# Edits to a nanobody designed against an SRPBCC domain-containing protein

The target was an SRPBCC domain-containing protein from the Bacteroidota/Chlorobiota group.

Target sequence: MADINHRITIKASAKKIYELIATKEGIQKWLTKEDGWKIKGKENLGDTLLFYFGENHHEMRVSKLETNKEVKWDCTVGHPEWIGTSVTFIIESKGDENILHFAHKGWTKQTNFFKQCNQVWEGSLIDIKNVVEAK

Starting nanobody, numbered sequentially along the chain: QVQLVESGGGLVQAEGSLRLSCLVSGDLLLDLTSGWYRQAPGKQREFVARIDWKGKIYYADSVRGRFTISKDNSKKTLYLQMGSLQPEDTAVYYCRLSFMRAYWGQGTQVTVSS

Modelled complex:
């Protein structure tokens, strides 16, 4: 089993960070809207978010929601290497700032696709930071 | 660090041809959605051609039949073969890859003289 881990310091409230990761509207602000990417489904605990990219999608079941602290998704449908993995976002207070901890856990092997996702997730955290710190 | 580097631009006479290349470095793979966009002076960036992750190819109407997109995964290189070039094709051409977020090259200038 292998995990992708990233962390980034964000100069914004936990509430603003949480809204970007816990709601469809928030996620859409940092997820590209191009090439048929769109988000459907519901964002409540136990519901499924559908991340479309053209004719394909990932189904991510919302398995944990702790307001202003944590969001967890479990991949149930999608790319074979993603099925059975989980994505977690954890917000940790650190003085005047918040640290966003990201993990994509439960990969069977560190394939080339794993390495690609590792780079893409790191960039996504930077995108989240830029969105939430912007006026 | 991921970089997309375009090459093959330049000055060409109308009805001429150019082949653009985009080399992908880092851990990104060309099995993602990949394509070409262009931006003429004073205009918005516009779609030119795309290969989606299943290999389906799309063209803007303005270039269909004149341009051909292709890729070589072993060289991590995306190509745009441009034929029957017209002055209206003058633009900076950008390579793009996407998966959840977009990656852009710095662009290469194509100038078509009448």
């Amino acid at each position: 089993m292998a995990d992708i881990n990233h962390r980034i310091t964000i100069k914004a409230s936990a509430k603003k960070i949480y809204e970007l990761i816990a709601t469809k509207e928030g996620i859409q602000k940092w997820l590209t809207k191009e090439d048929g990417w769109k988000i459907k489904g519901k964002e409540n605990l136990g519901d499924t978010l559908l991340f479309y990219f053209g004719e394909n999608h990932h189904e991510m079941r919302v398995s944990k929601l702790e307001t202003n602290k944590e969001v967890k998704w479990d991949c149930t449908v999608g790319h074979p290497e993603w099925i059975g993995t989980s994505v977690t976002f954890i917000i940790e207070s650190k003085g005047d700032e918040n640290i966003l901890h990201f993990a994509h856990k439960g990969w069977t092997k560190q394939t080339n696709f794993f390495k690609q996702c590792n780079q893409v997730w790191e960039g996504s955290l930077i995108d989240i930071k830029n969105v939430v710190e912007a006026k | 660090q991921v970089q997309l580097v375009e090459s093959g631009g330049g000055l060409v006479q109308a009805e001429g041809s150019l082949r653009l290349s985009c080399l992908v470095s880092g851990d990104l793979l060309l099995d993602l959605t990949s394509g070409w966009y262009r931006q003429a002076p004073g205009k918005q960036r516009e779609f030119v051609a795309r290969i989606d992750w299943k290999g389906k190819i799309y063209y803007a109407d303005s270039v269909r039949g004149r341009f051909t997109i292709s890729k070589d995964n072993s060289k991590k290189t995306l190509y745009l073969q441009m034929g029957s070039l017209q002055p209206e094709d003058t633009a900076v051409y950008y390579c793009r890859l996407s998966f959840m977020r977009a990656y852009w090259g710095q662009g290469t200038q194509v100038t078509v003289s009448s």

All structures and effects on binding described here were predicted by computation, and none was measured in a laboratory.

## Round 1: Leu28Ser

Leu28Ser, in the binder's CDR1, left computed binding about the same. Leucine had rested against target Gln116, which serine only grazed. Elsewhere, binder Leu32 gained contact with target Phe113, and binder Arg50 lost its salt bridge to target Asp35. The leucine's packing appeared to matter little, and the starting design remained the running best.

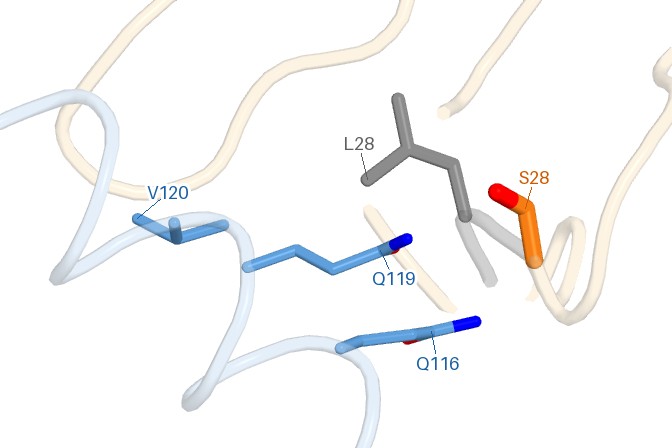
Leu28Ser, with the old side chain in gray, the new one in orange, and target Gln116, Gln119 and Val120 in blue. Only one of the repeated predictions is pictured each time, with dashes for its possible hydrogen bonds; only those that persist from model to model count as bonds in the text.

## Round 2: Met100Leu

With Met100Leu in CDR3, computed binding went up. Both residues nestled among target Leu31, Trp37, Val120 and Trp121 and formed a backbone-to-backbone hydrogen bond with target Thr32. Binder Ala102 also gained contact with target Glu34. Since position 100 kept its partners, the benefit may have come from a branched, less flexible side chain fitting the same hydrophobic pocket better. The edit was carried forward.

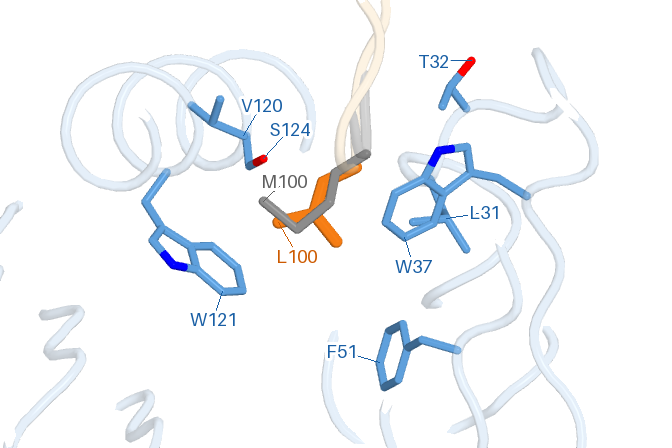
Met100Leu among target Leu31, Thr32, Trp37, Val120 and Trp121.

## Round 3: Phe99Leu

Phe99Leu, also in CDR3, sent computed binding down. Phenylalanine had occupied an aromatic cluster formed by target Trp37, His58, Trp82 and Phe113, whereas the leucine variant could not be placed reliably. Leucine is hydrophobic but lacks the broad, flat ring that probably suited these neighbors. Phe99 stayed in the running best.

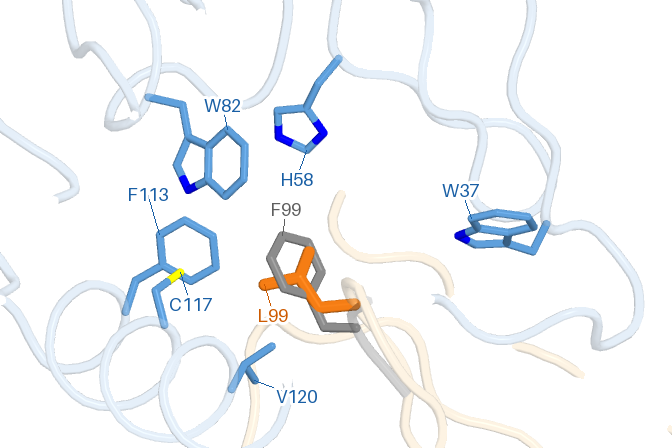
Phe99Leu beside target Trp37, His58, Trp82 and Phe113.

## Round 4: Leu30Glu and Tyr58Met

When Leu30Glu in CDR1 was paired with Tyr58Met in CDR2, computed binding went down sharply. Binder Leu30 had only brushed target Gln116, as binder Tyr58 had target Glu55, and the variant had no dependable placement. Such marginal contacts did not explain so large a loss, and neither edit could be singled out. Both were discarded.

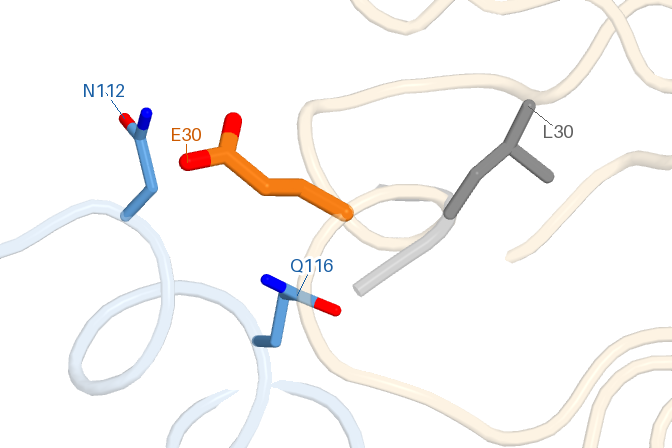
Leu30Glu, laid onto the earlier design's pose, near target Asn112 and Gln116.

## Round 5: Lys54Glu and Leu100Met

Lys54Glu in CDR2 came with the reversion Leu100Met, and computed binding went down. Glutamate preserved lysine's packing and hydrogen bond with target Asn56, while methionine kept the pocket contacts and added target Phe53. The losses lay elsewhere: binder Asp27's backbone hydrogen bond to target Gln119, binder Lys56's salt bridge to target Glu55, and binder Ala102's contact with target Glu34.

The result agreed with the preference for leucine in round 2, although a new negative charge near target Glu55 may also have contributed. Neither edit was kept.

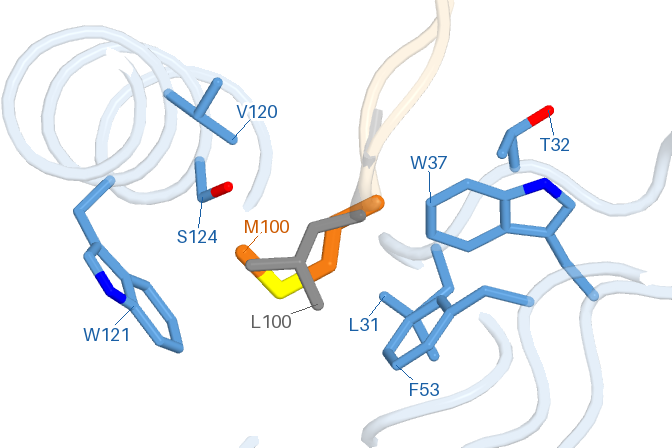
Leu100Met with target Leu31, Trp37, Phe53, Val120 and Trp121.

## Round 6: Leu100Asn

After Leu100Asn, computed binding went down steeply. Leucine had been surrounded by target Leu31, Trp37, Val120 and Trp121, but the asparagine variant yielded no trustworthy arrangement. The two side chains are similar in size, so the likely cost was putting a polar amide into a nonpolar pocket. The running best retained Leu100.

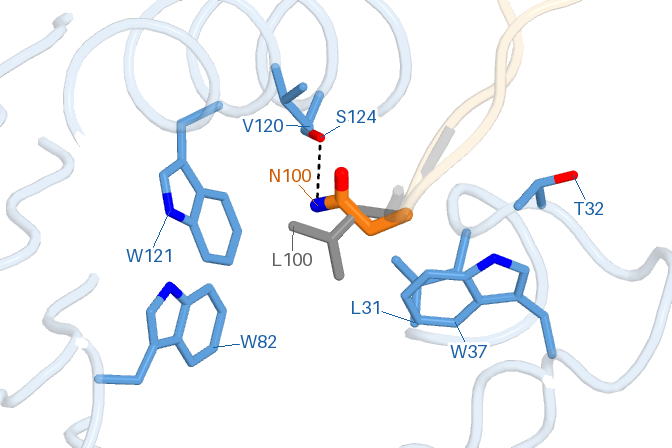
Leu100Asn amid target Leu31, Trp37, Trp82, Val120 and Trp121.

## Round 7: Leu32Phe and Arg101Asp

Together, Leu32Phe in CDR1 and Arg101Asp in CDR3 drove computed binding far down. Binder Leu32 had touched target Gln116. The arginine had stretched along target Val120, Gly123 and Ser124, hydrogen bonding to the Gly123 backbone and forming a salt bridge with target Asp127.

The variant's position on the target was uncertain. A short aspartate would be expected to lose that reach and repel Asp127, but the bulkier phenylalanine could have shared the blame. Both edits were dropped.

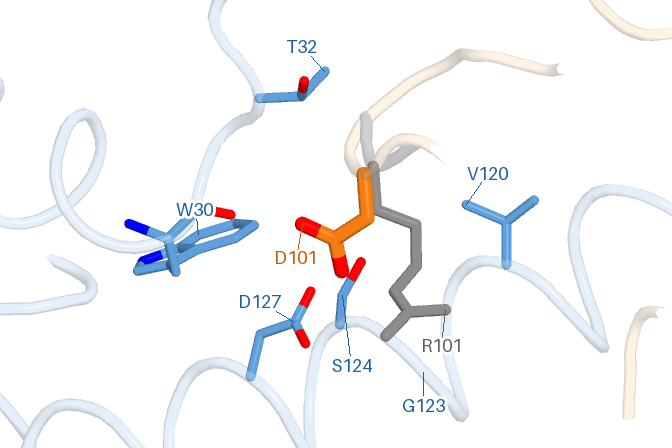
Arg101Asp, superimposed on the earlier design's pose, with target Val120, Gly123, Ser124 and Asp127.

## Round 8: Leu29Tyr and Tyr58Leu

When Leu29Tyr in CDR1 was combined with Tyr58Leu in CDR2, computed binding went up. Binder Tyr29 kept the backbone hydrogen bond to target Gln116 and added packing against target Asn112 and Gln116. Binder position 58 went from grazing target Glu55 to having no stable contact, and binder Asp27 lost its backbone hydrogen bond to target Gln119.

A tyrosine ring lying against amide side chains was a plausible source of the gain, though neither edit was tested alone. Both entered the running best.

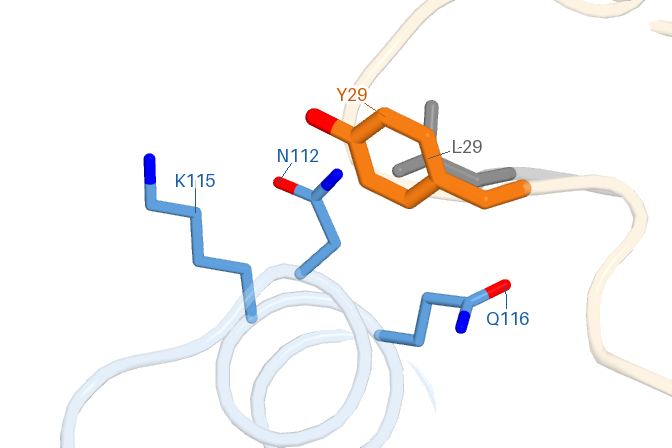
Leu29Tyr next to target Asn112, Lys115 and Gln116.

## Round 9: Phe99Val

Phe99Val brought computed binding down by a large margin. The phenylalanine had still contacted target Trp37, His58, Trp82 and Phe113, and no convincing bound arrangement emerged with valine. The loss exceeded that seen with leucine, suggesting that a still smaller side chain left more of the aromatic cluster unfilled. The edit was not kept.

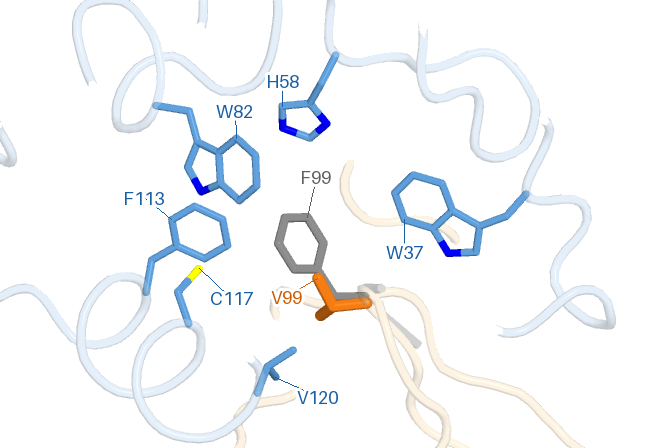
Phe99Val with target Trp37, His58, Trp82 and Phe113.

## Round 10: Phe99Leu

Phe99Leu was tried again, now alongside binder Tyr29 and Leu58, and computed binding went down. This time leucine could be placed: it touched target Trp37 and Val120 but missed His58, Trp82 and Phe113. Binder Arg101 also lost contact with target Ser124, as did binder Ala102 with target Glu34.

New hydrogen bonds from binder Asp31 to target Gln116 and from binder Arg96 to target Thr32 apparently could not replace the ring's packing. The running best was unchanged.

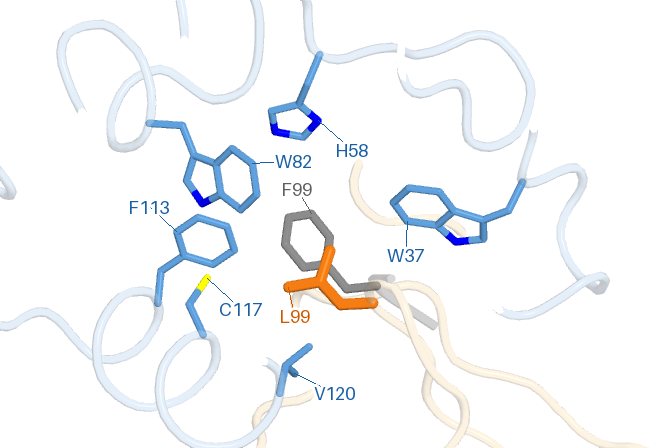
Phe99Leu among target Trp37, His58, Trp82, Phe113 and Val120.

## Round 11: Tyr29Leu and Ala102Pro

With the reversion Tyr29Leu and the CDR3 edit Ala102Pro, computed binding went down greatly. The tyrosine had lain against target Asn112 and Gln116, and the alanine against target Glu34, but the variant could not be positioned with confidence. Removing the ring may have cost packing, while proline, which restricts the backbone and lacks an amide hydrogen, may have distorted CDR3. The effects were not separated, and both edits were rejected.

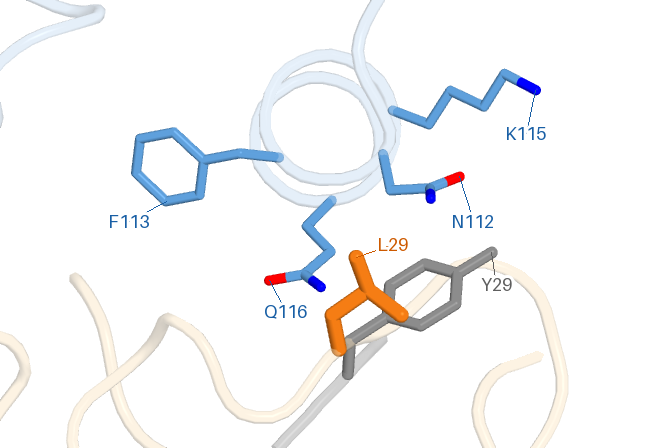
Tyr29Leu beside target Asn112, Phe113, Lys115 and Gln116.

## Round 12: Leu30Ile and Ala102Ile

Leu30Ile and Ala102Ile were introduced together, and computed binding went far down. Binder Leu30 had only skimmed target Gln116, and binder Ala102 had sat against target Glu34. No reliable complex was predicted for the variant. Isoleucine may have been too bulky at position 102, but positions 30 and 102 had each now appeared in two heavy losses without being tested alone. Neither edit was retained.

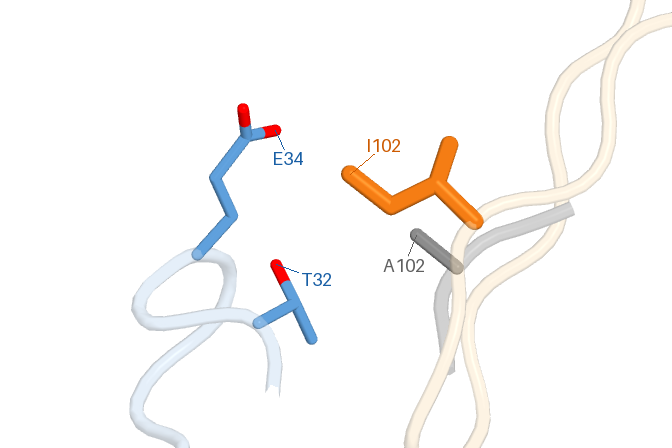
Ala102Ile near target Thr32 and Glu34.

## Round 13: Thr33Asn and Arg96Val

Following Thr33Asn in CDR1 and Arg96Val in CDR3, computed binding went up. Binder position 33 switched its contact from target Asp35 to Phe53. At binder position 96, arginine's packing against target Glu34 and its salt bridges with Glu34 and Asp35 gave way to valine resting against Asp35. Binder Ser98 gained a hydrogen bond to target Trp37, and binder Asp52 replaced Lys54 as a hydrogen bond partner of target Asn56.

Salt bridges must repay the cost of stripping water from charged groups, and a compact valine may have let neighboring residues settle better. The credit could not be divided, and both edits were carried forward.

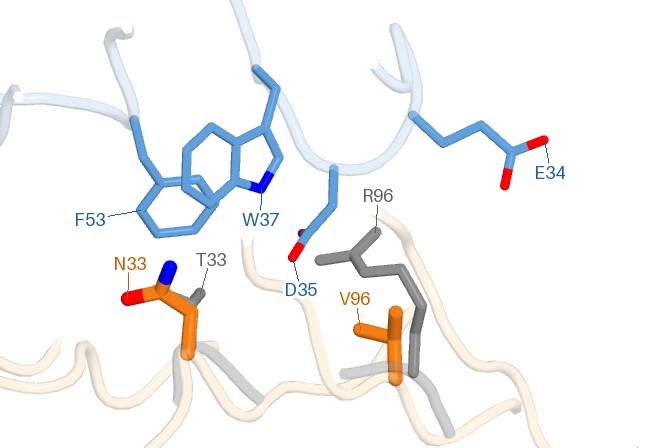
Arg96Val and Thr33Asn with target Glu34, Asp35, Trp37 and Phe53.

## Round 14: Val96Asn

Val96Asn moved computed binding down. Valine had packed against target Asp35, which asparagine scarcely reached, although binder Phe99 gained contact with target Phe53. Even beside an acidic residue, a snug fit seemed more useful here than a polar group. The running best kept Val96.

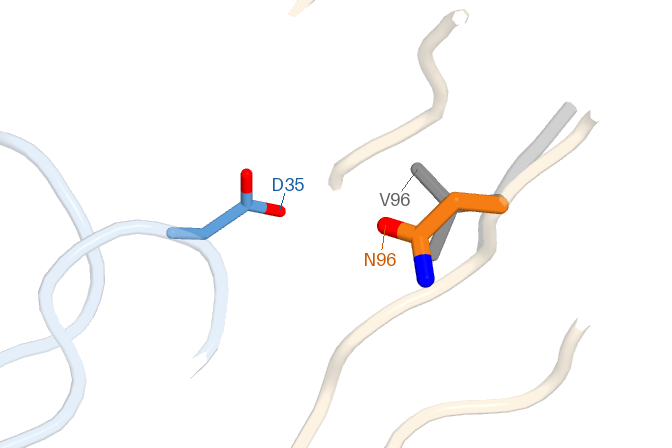
Val96Asn beside target Asp35.

## Round 15: Val96Arg and Phe99Leu

Combining Val96Arg with Phe99Leu sent computed binding sharply down. In place of valine's packing, arginine restored the salt bridges to target Glu34 and Asp35 and hydrogen bonded to target Thr32. Leucine touched target Val120 and made a backbone hydrogen bond to target Trp37, but lost the ring's packing against target Trp37, His58, Trp82, Phe113 and Cys117.

Target Asp35 also lost its salt bridge with binder Arg50 and its packing with binder Ser98, while binder Leu32 lost contact with target Phe113. The drop exceeded those from Phe99Leu alone in earlier designs, suggesting that arginine added to the cost. Both edits were discarded.

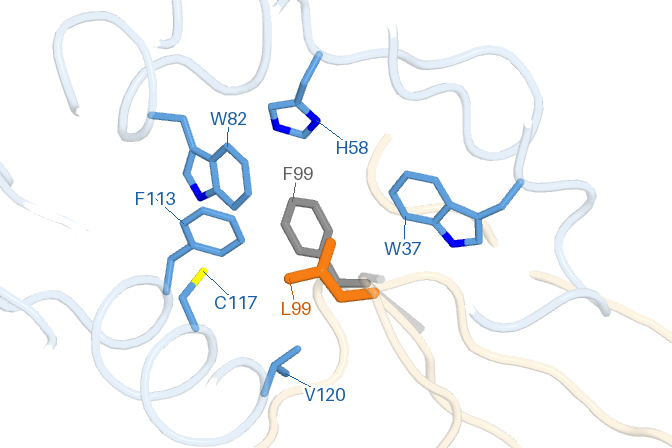
Phe99Leu with target Trp37, His58, Trp82, Phe113, Cys117 and Val120.

## The final design

The best design overall came from round 13 and carried Leu29Tyr, Thr33Asn, Tyr58Leu, Arg96Val and Met100Leu. Its computed binding was far above that of the starting nanobody, and its interface was predicted with moderate confidence.

Final sequence: QVQLVESGGGLVQAEGSLRLSCLVSGDLYLDLNSGWYRQAPGKQREFVARIDWKGKILYADSVRGRFTISKDNSKKTLYLQMGSLQPEDTAVYYCVLSFLRAYWGQGTQVTVSS

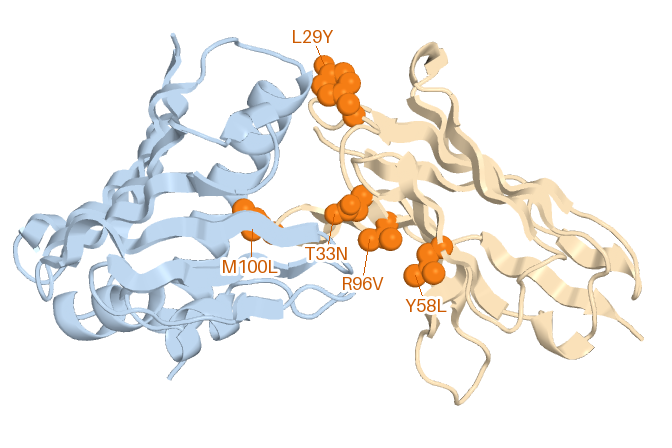
The final complex, with the target in pale blue, the binder in pale orange, and side chains that differ from the start as orange spheres.

## What the predictions favored

The predictions favored a CDR3 anchored by two hydrophobic side chains. Binder position 99 did best with phenylalanine against target Trp37, His58, Trp82 and Phe113, and position 100 with leucine in the pocket lined by target Leu31, Trp37, Val120 and Trp121. Beside them, the best design kept Arg101, paired with target Asp127, and a small alanine at 102. Near target Asp35, a compact valine was favored at binder position 96. In CDR1, Tyr29 against target Asn112 and Gln116 and Asn33 against target Phe53 accompanied gains, though each arrived with another edit.

The predictions argued against smaller aliphatic residues at binder position 99, asparagine at 96 or 100, and trading packing for extra salt bridges or hydrogen bonds. Paired edits also suggested avoiding an acid at 101, proline or bulk at 102, and changes to Leu30, despite its slight contact with the target.